Client: The target is a hemerythrin-like domain-containing protein from Candidatus Falkowbacteria, and the binder is an antibody Fv with a heavy chain (HC) and a light chain (LC), each numbered sequentially.

Target sequence: MPLLEWKDDYSVGVEEFDRQHKKMFGLINGLHDKMREKIMDKNDLEKLLAELSAYAEEHLKTEEKYFALYDYPQKEAHAKTHDTYREKIRDFMAAEQDHFASFEIMDFLEDWWLGHVITMDKAYEPFFKEKIKP

Starting antibody: VH: EVQLVESGGGLVQPGGSLRLSCAASGFTDDFGPMHWVRQAPGKGLEWVAGIYPQAGYTYYADSVKGRFTISADTSKNTAYLQMNSLRAEDTAVYYCARKNYDGTRARLYWGQGTLVTVSS VL: DIQMTQSPSSLSASVGDRVTITCRASQDDYERYAWYQQKPGKAPKLLISWAFNLQSGVPSRFSGSGSGTDFTLTISSLQPEDFATYYCQQRDSSSWTFGQGTKVEIK

Structure prediction before any mutation:
């Protein structure tokens, strides 16, 4: 059983965003799986955390781009939650250079990504569901 | 300082209703879930319900599903547990619990509990 | 629904004893296990998260171990303040499941 199991009611009604959210869950699960193996293959953990961080930033920027393009009414409040995530990731990176994938960062990633998807991202479903096409 | 304070417990008859509150103060974020855990006299801990306060996404133990409703008012930093159709087996001390992130540290905080007694 | 089976349900021990409490989950949950201490009339206190991550301020005589569905709490040299009830817990992203508890009593 993965750390973050995707459930259909997490869908935000936009295929591109659902795919990206599933990919984020997969990256977090992969980081967790690596932390469980023989503990602390530092190079592999750093590579996975870097991949996760890069994909997360790309995803957050994609959402913010769509908020601006379609003038999503809650775009400023939503973007503020993205800035909270960015600040926390910077704090983790600055505080523990040898331990990018600490137990504390796993707690944060699980809490933030699931909570954000089912709250803030779910809230934009009614607005974007019929506006964004393939 | 970080605190959780439960209130609203008391004596209620079977079939009755009661609303519990869990007031949070000193928390530095609001994205993690908030939980209710109960403990019947002389018994172990039983998880009851959880909520992600920002959108009211809720989770329930099977024993309370359909009878209890968890909710939150983020402007007041308070979670609520509405308990309906109460039964004798709901008699317990009810705790709320919530994680706080201060910098990179995570710590789980608990209230001191509020007693609910369901008795004729 | 995950079931947590904790053993023993109670034990008697003397100050200085090594104490081991075990917990078995019905499903593997990838080290998302915790141990709590509870004294009468008090809220639970988290001792260990992620199976073996000792919480700040918890004495080093406490340790956790295990893998898969089986994990343990060990107190290497029991102290007077350690007489309490201990609970294991499994969590996923939306729910918690507790073991039934182990009461550690003075022999």
């Amino acid at each position: 059983m993965p750390l973050l199991e995707w459930k259909d009611d997490y869908s935000v009604g936009v295929e591109e965003f659902d795919r990206q959210h599933k990919k984020m869950f997969g990256l977090i699960n992969g980081l967790h799986d690596k932390m469980r193996e023989k503990i602390m293959d530092k190079n592999d953990l750093e590579k996975l955390l870097a991949e996760l961080s890069a994909y997360a930033e790309e995803h957050l920027k994609t959402e913010e781009k769509y908020f601006a393009l379609y003038d999503y009414p809650q775009k400023e409040a939503h973007a503020k939650t993205h800035d909270t995530y960015r600040e926390k990731i910077r704090d983790f990176m600055a505080a523990e250079q040898d331990h990018f994938a600490s137990f504390e960062i796993m707690d944060f990633l699980e809490d933030w990504w699931l909570g954000h998807v089912i709250t803030m991202d779910k809230a934009y479903e009614p607005f974007f569901k019929e506006k964004i096409k393939p | 300082e970080v605190q959780l304070v439960e209130s609203g417990g008391g004596l209620v008859q079977p079939g009755g209703s009661l609303r519990l509150s869990c007031a949070a103060s000193g928390f530095t974020d609001d994205f993690g879930p908030m939980h209710w855990v109960r403990q019947a006299p002389g018994k172990g801990l039983e998880w009851v319900a959880g909520i992600y306060p920002q959108a009211g996404y809720t989770y329930y133990a099977d024993s309370v599903k359909g009878r209890f409703t968890i909710s939150a008012d983020t402007s007041k930093n308070t979670a609520y547990l509405q308990m309906n159709s109460l039964r004798a087996e709901d008699t317990a001390v009810y705790y709320c619990a919530r994680k706080n992130y201060d910098g990179t540290r995570a710590r789980l905080y608990w209230g001191q509990g509020t007693l609910v007694t369901v008795s004729s | 629904d995950i079931q947590m089976t904790q053993s023993p349900s109670s034990l008697s021990a003397s100050v200085g004893d090594r104490v081991t409490i075990t917990c078995r989950a019905s499903q593997d949950d990838y080290e998302r296990y915790a141990w709590y201490q509870q004294k009468p009339g008090k809220a639970p206190k988290l001792l260990i998260s992620w199976a073996f991550n000792l919480q700040s301020g918890v004495p080093s005589r406490f340790s956790g171990s295990g893998s898969g569905t089986d994990f343990t709490l060990t107190i290497s040299s029991l102290q007077p303040e350690d007489f309490a009830t201990y609970y294991c817990q499994q969590r996923d992203s939306s729910s918690w499941t507790f073991g039934q508890g182990t009461k550690v009593e003075i022999k």

All structures and binding outcomes discussed here are computed from predicted interfaces; none has been measured.

Client: The first design changes CDR-L1 with LC Y30->L. True or false: relative to the parent sequence, this substitution would favor binding to the target.

Consultant: False; binding is predicted to be essentially unaffected, so the parent sequence stands. LC Y30 packs on target M1, H32 and R36, its side chain hydrogen-bonds to the backbone of M1, and its own backbone bonds to H32. L30 loses both hydrogen bonds but still packs on those three residues and adds P2. Its greasy contact may compensate for the lost polar ones.

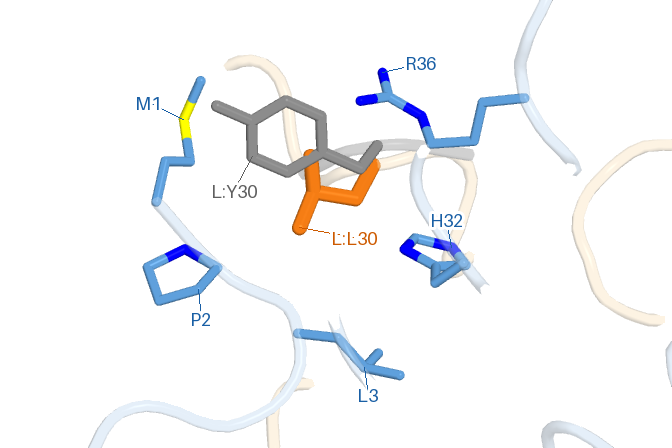
LC Y30->L beside target residues M1, P2, L3, H32 and R36, with the old side chain in gray, the new one in orange and the target in blue. Here and below, any dashes link polar atoms that lie close in one sampled model; some don't hold up in repeat predictions, and the text doesn't count them.

Client: Next is CDR-H3, with HC T104->Y. Would this variant be preferred over the parent sequence for engaging the target?

Consultant: Yes, it is predicted to bind better, and it becomes the new parent sequence. T104 is a small side chain packing on target D91 and F92. Y104 keeps both contacts and reaches F108 as well. A plausible reason is that a large aromatic ring offers more surface to the two phenylalanines. There are also small gains elsewhere: HC A55 now packs on I118, HC Y57 on Y10, and LC N53 hydrogen-bonds to the backbone of S102.

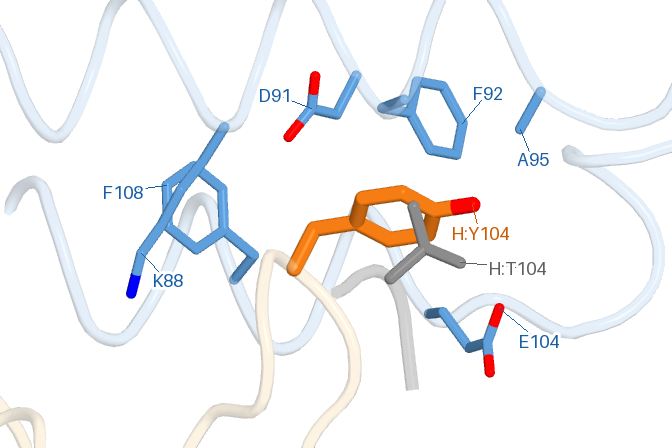
HC T104->Y with target residues K88, D91, F92, A95, E104 and F108.

Client: Staying at that position, take HC Y104->F, which removes only the hydroxyl. What is the expected binding outcome relative to the parent sequence?

Consultant: Likely comparable, by prediction, so Y104 stays in the parent sequence. F104 still packs on target D91 and F92; it gives up F108 and picks up A95 and E104. The aromatic ring is common to both versions, which suggests that it matters more here than the hydroxyl.

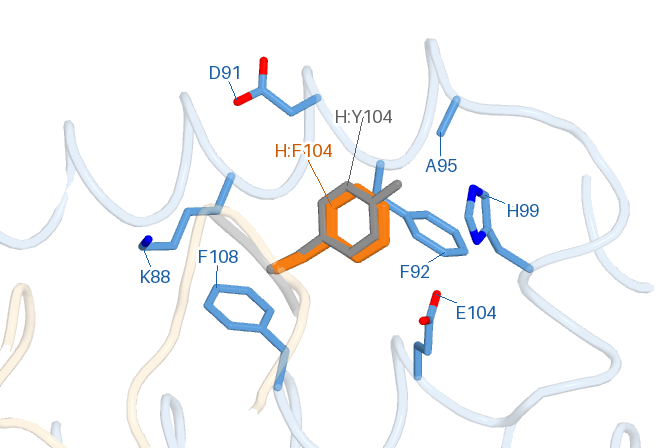
HC Y104->F with target residues K88, D91, F92, A95, H99, E104 and F108.

Client: Also in CDR-H3, can I order HC Y101->H without worrying about losing binding?

Consultant: No, binding is predicted to drop, and the parent sequence is kept. The Y101 side chain hydrogen-bonds to target D111 and to the backbone of D107, and packs on D107, F108 and D111. H101 keeps its hold on D111 and gains a backbone hydrogen bond to K88, but no longer touches D107 or F108. LC R91 also loses its salt bridge with D107. The smaller, more polar ring is probably a poorer partner for F108.

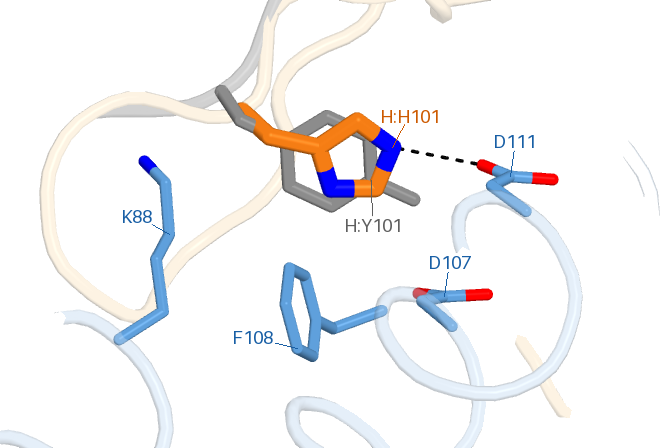
HC Y101->H with target residues K88, D107, F108 and D111.

Client: Now a double design: HC F31->I in CDR-H1 together with HC R105->E in CDR-H3. True or false: the pair would favor binding over the parent sequence.

Consultant: False; the prediction is no real change, and the parent sequence remains. F31 packs on target F108, D111 and W112, and I31 keeps all three while adding K88. R105 packs on E104 and forms a salt bridge with it; E105 has no lasting contact, as expected when one acid faces another. Elsewhere, contacts shift both ways: HC Y104 gains A95 and H99, while CDR-H2 loses touches on Y10, L114 and I118. With both changes made at once, the effect of either alone stays unknown.

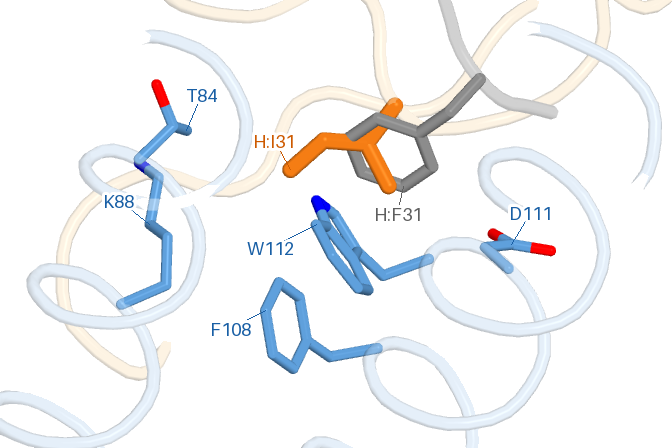
HC F31->I with target residues T84, K88, F108, D111 and W112.

Client: In CDR-H2, would the HC Q54->E variant be preferred over the parent sequence?

Consultant: No; neither is predicted to bind better, so Q54 stays for now. Both Q54 and E54 pack on target T119. The added negative charge finds no basic partner there, which may be why it brings no benefit. LC N53 loses its hydrogen bond to the backbone of S102, without a visible penalty.

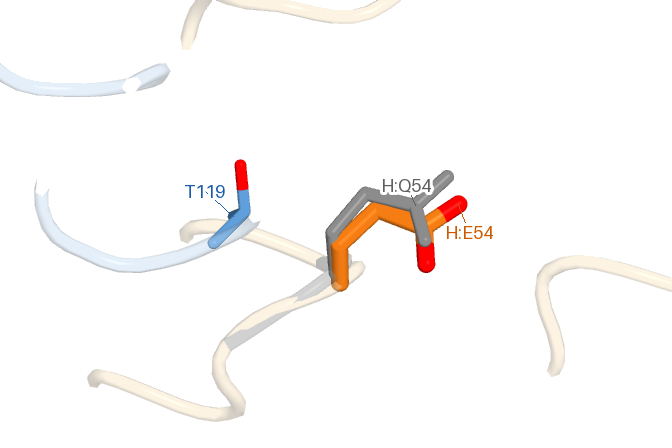
HC Q54->E with target residue T119.

Client: The next design pairs HC Q54->G with LC Y30->R. What outcome do you expect against the parent sequence?

Consultant: Likely improved, according to the prediction, and both substitutions are carried forward. G54 has almost no contact left with target T119. At the other site, R30 keeps the side-chain hydrogen bond to the backbone of M1 and the packing on M1, P2, H32 and R36, and adds a salt bridge with D33. It loses the backbone bond to H32 and sits near the like-charged R36. LC R32 also gains a salt bridge with E110. The new charge pairing at D33 may contribute, but the two changes were never separated, so neither can claim the gain.

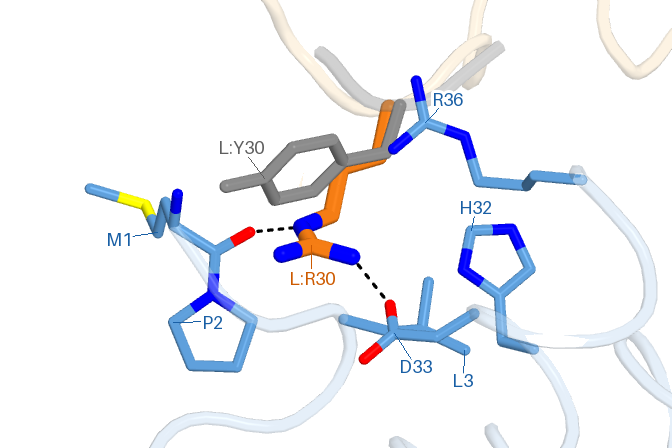
LC Y30->R with target residues M1, P2, L3, H32, D33 and R36.

Client: Back in CDR-H1, can I order HC F31->L without worrying about losing binding?

Consultant: Yes, binding is predicted to hold steady, though with no gain, so F31 remains in the parent sequence. L31 still packs on target F108 and W112 and only lets go of D111. One hydrophobic side chain seems to do about as well as another against those two aromatics.

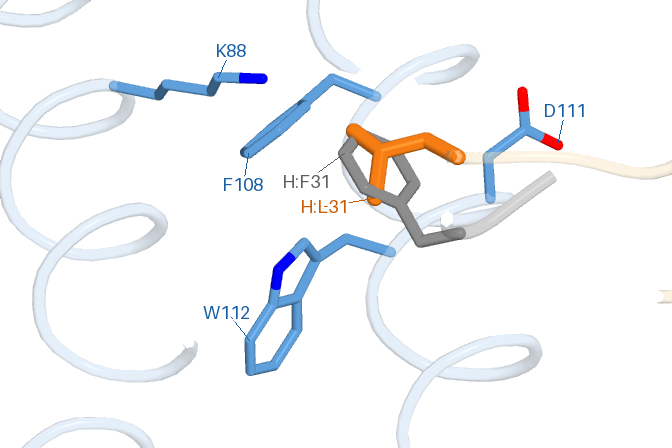
HC F31->L with target residues K88, F108, D111 and W112.

Client: Consider two histidines together: HC K99->H in CDR-H3 and LC R30->H in CDR-L1. True or false: this design would favor binding over the parent sequence.

Consultant: False; it is predicted to disfavor binding, and neither change is kept. K99 forms salt bridges with target D107 and D111, while H99 makes only slight contact with them. H30 gives up R30's salt bridge with D33 and its bond to the backbone of M1, though it packs on L3 and regains a backbone bond to H32. HC R105 loses its salt bridge with E104 too. Weaker positive charge facing acidic residues is a reasonable explanation, but the share due to each histidine is unresolved.

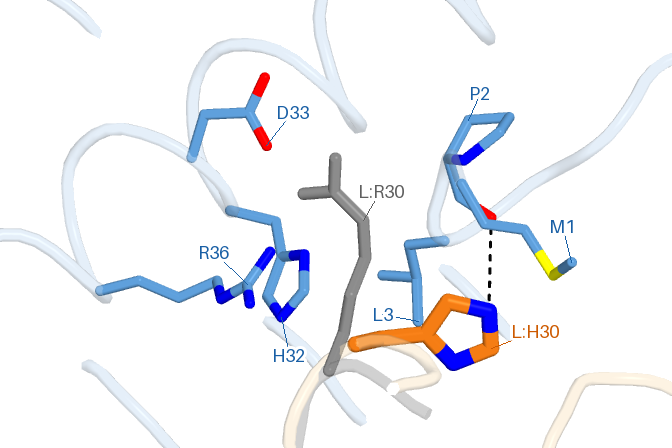
LC R30->H with target residues M1, P2, L3, H32, D33 and R36.

Client: Would a design with HC Y101->I and HC Y104->L, both in CDR-H3, be preferred over the parent sequence?

Consultant: No, the parent sequence is predicted to bind better and is retained. I101 still packs on target D107 and F108, but loses D111 and the tyrosine's side-chain hydrogen bonds. L104 packs on D91 and F92, just as Y104 does. The lost polar contacts at 101 are the clearest difference, yet the design cannot show which substitution costs more.

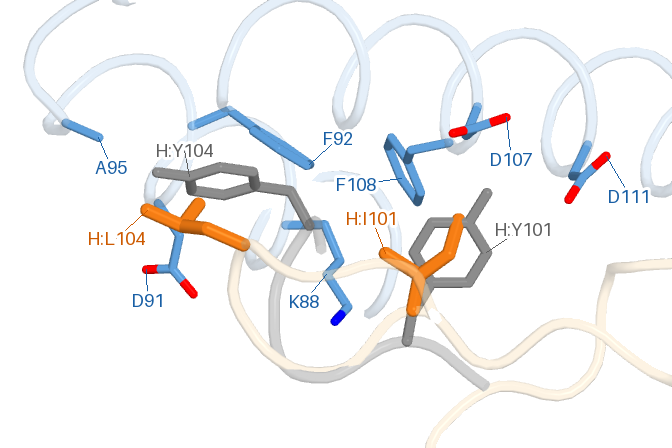
HC Y101->I and Y104->L, with the old binder laid onto the new pose, near target residues K88, D91, F92, A95, D107, F108 and D111.

Client: In CDR-H2, what is the expected outcome of HC Y57->N relative to the parent sequence?

Consultant: Likely comparable, as modelled, and Y57 is kept. Its side chain hydrogen-bonds to the backbone of target D9 and packs on Y10 and I118. N57 retains only I118. Losing those contacts without a predicted cost suggests that this edge of the interface contributes little.

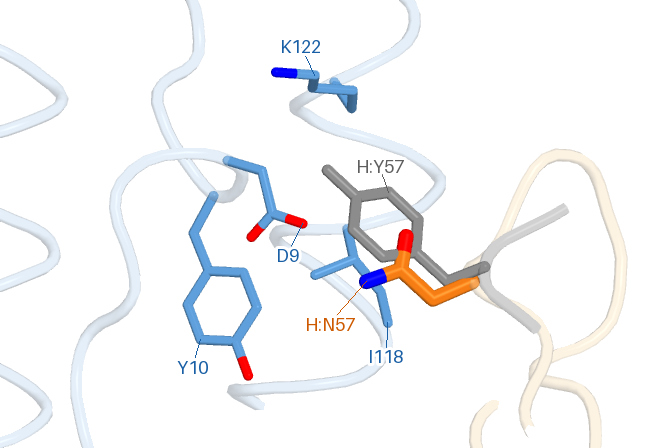
HC Y57->N with target residues D9, Y10, I118 and K122.

Client: Can I order HC A55->S, another CDR-H2 change, without worrying about losing binding?

Consultant: Yes, binding is predicted to improve, and S55 enters the parent sequence. The contacts do not explain it: A55 packs on target I118 and T119, S55 only on I118, and LC R32 loses its salt bridge with E110. All that can be said is that a small polar side chain is predicted to suit this spot.

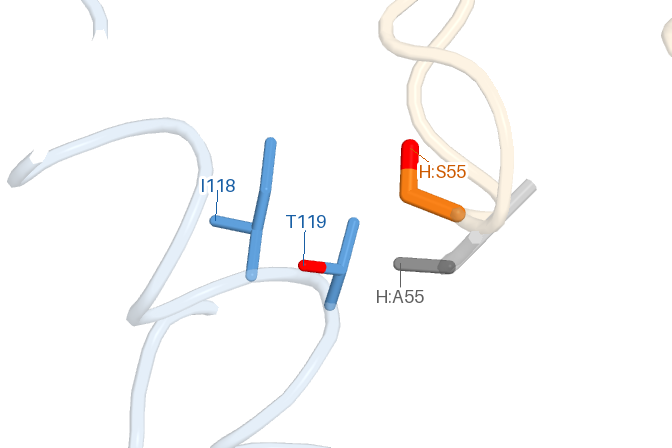
HC A55->S with target residues I118 and T119.

Client: HC Y101->H comes up again, now in the updated parent sequence. True or false: it would favor binding.

Consultant: False; it is again predicted to disfavor binding, and Y101 stays. This time H101 keeps the packing on target D107, F108 and D111 and the hydrogen bond to D111, but loses the one to the backbone of D107. HC D29 also loses its salt bridge with K88. The repeated drop suggests that histidine is a poor stand-in for tyrosine here, even when most contacts survive.

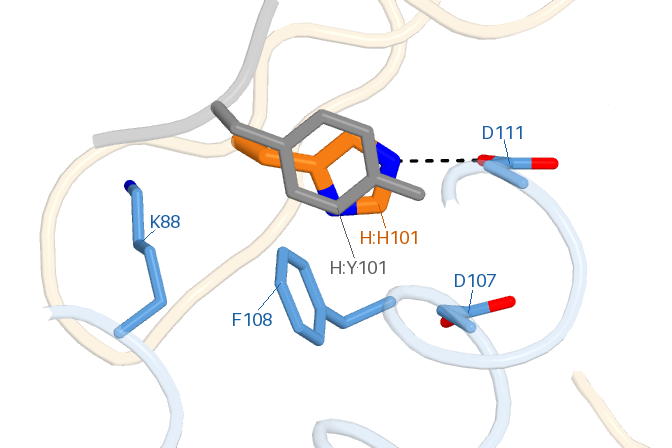
HC Y101->H in the updated parent sequence, with target residues K88, D107, F108 and D111.

Client: Would HC Y57->H be preferred over the parent sequence?

Consultant: No; neither is predicted to bind better, so Y57 is left in place. H57 packs on target D9, Y10 and I118 as the tyrosine does, and lacks only the hydrogen bond to the backbone of D9. As with asparagine, that bond appears dispensable.

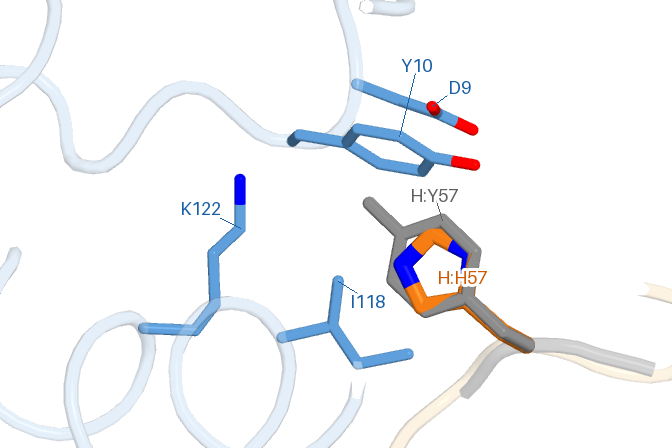
HC Y57->H with target residues D9, Y10, I118 and K122.

Client: In CDR-L1, what outcome do you expect for LC D28->N?

Consultant: Likely badly impaired: the predicted drop is large, and D28 is kept. D28 forms a salt bridge with target R36, whereas N28 is similar in size but uncharged and holds no steady contact. New contacts elsewhere, HC S55 on T119 and LC R32 with E110, do not rescue it. Loss of the negative charge opposite R36 is the likely reason.

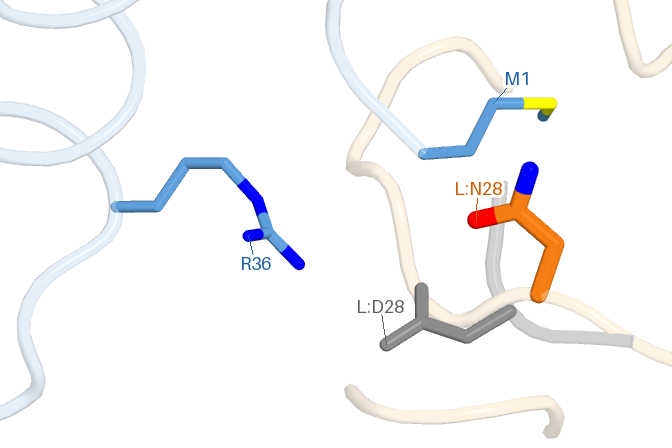
LC D28->N with target residues M1 and R36.

Client: One more double design: HC Y101->A with LC R32->L. Can I order it without worrying about losing binding?

Consultant: No, binding is predicted to fall sharply, and the parent sequence stands. The model gives no trustworthy placement for this variant, so its new contacts cannot be read. What is removed is clearer: alanine lacks the ring and hydroxyl that Y101 uses on target D107, F108 and D111, and leucine lacks the charge of R32, which packs on L3. The two losses cannot be told apart.

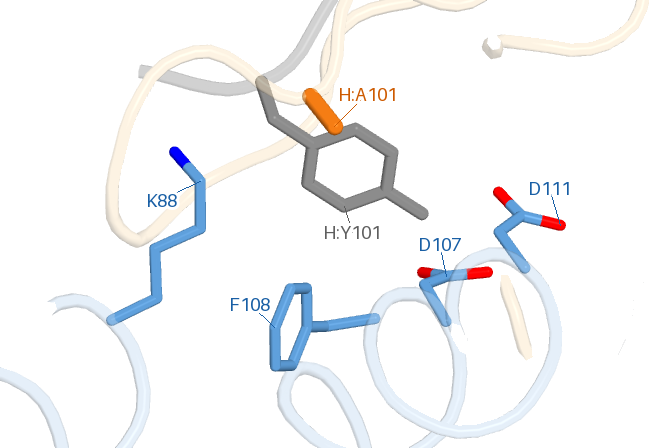
HC Y101->A, laid onto the earlier design's pose, near target residues K88, D107, F108 and D111.

Client: Which sequence does that leave as the best?

Consultant: The one carrying HC Q54->G, A55->S and T104->Y plus LC Y30->R, predicted to bind far better than the starting antibody.

Final antibody: VH: EVQLVESGGGLVQPGGSLRLSCAASGFTDDFGPMHWVRQAPGKGLEWVAGIYPGSGYTYYADSVKGRFTISADTSKNTAYLQMNSLRAEDTAVYYCARKNYDGYRARLYWGQGTLVTVSS VL: DIQMTQSPSSLSASVGDRVTITCRASQDDRERYAWYQQKPGKAPKLLISWAFNLQSGVPSRFSGSGSGTDFTLTISSLQPEDFATYYCQQRDSSSWTFGQGTKVEIK

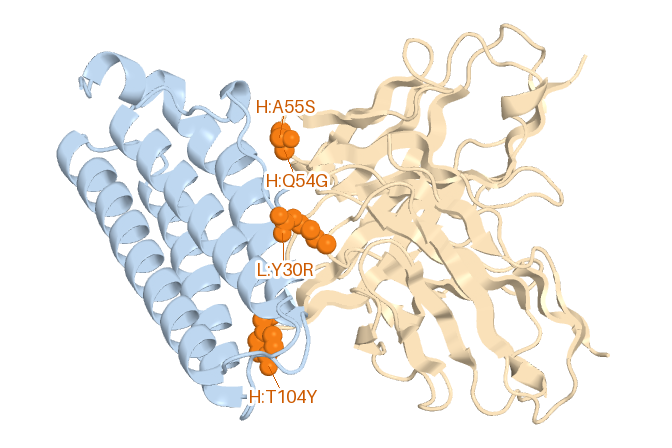
The whole final complex, with the target in pale blue, the antibody in pale orange, and the side chains that differ from the start as orange spheres.

Client: What does this target want from a binder?

Consultant: The predictions favor an aromatic, hydrogen-bonding anchor at HC 101, against D107, F108 and D111. Keep tyrosine: histidine lost twice on its own, and isoleucine and alanine lost in pairs. At HC 104, they favor a large aromatic near F92, either tyrosine or phenylalanine; leucine was tried only alongside a change at 101. HC 31 needs a hydrophobic side chain against F108 and W112, and leucine serves about as well as phenylalanine.

Charge should be complementary. Keep the acid at LC 28 opposite R36, since neutralizing it was very costly. Basic residues at HC 99 and LC 30 fit the nearby acids D107, D111 and D33, but that support comes only from paired changes. HC 55 favors serine over alanine for reasons the contacts leave open, while HC 57 tolerates asparagine or histidine, so it is a poor place to seek gains. Above all, avoid trimming Y101 or removing the charge of D28.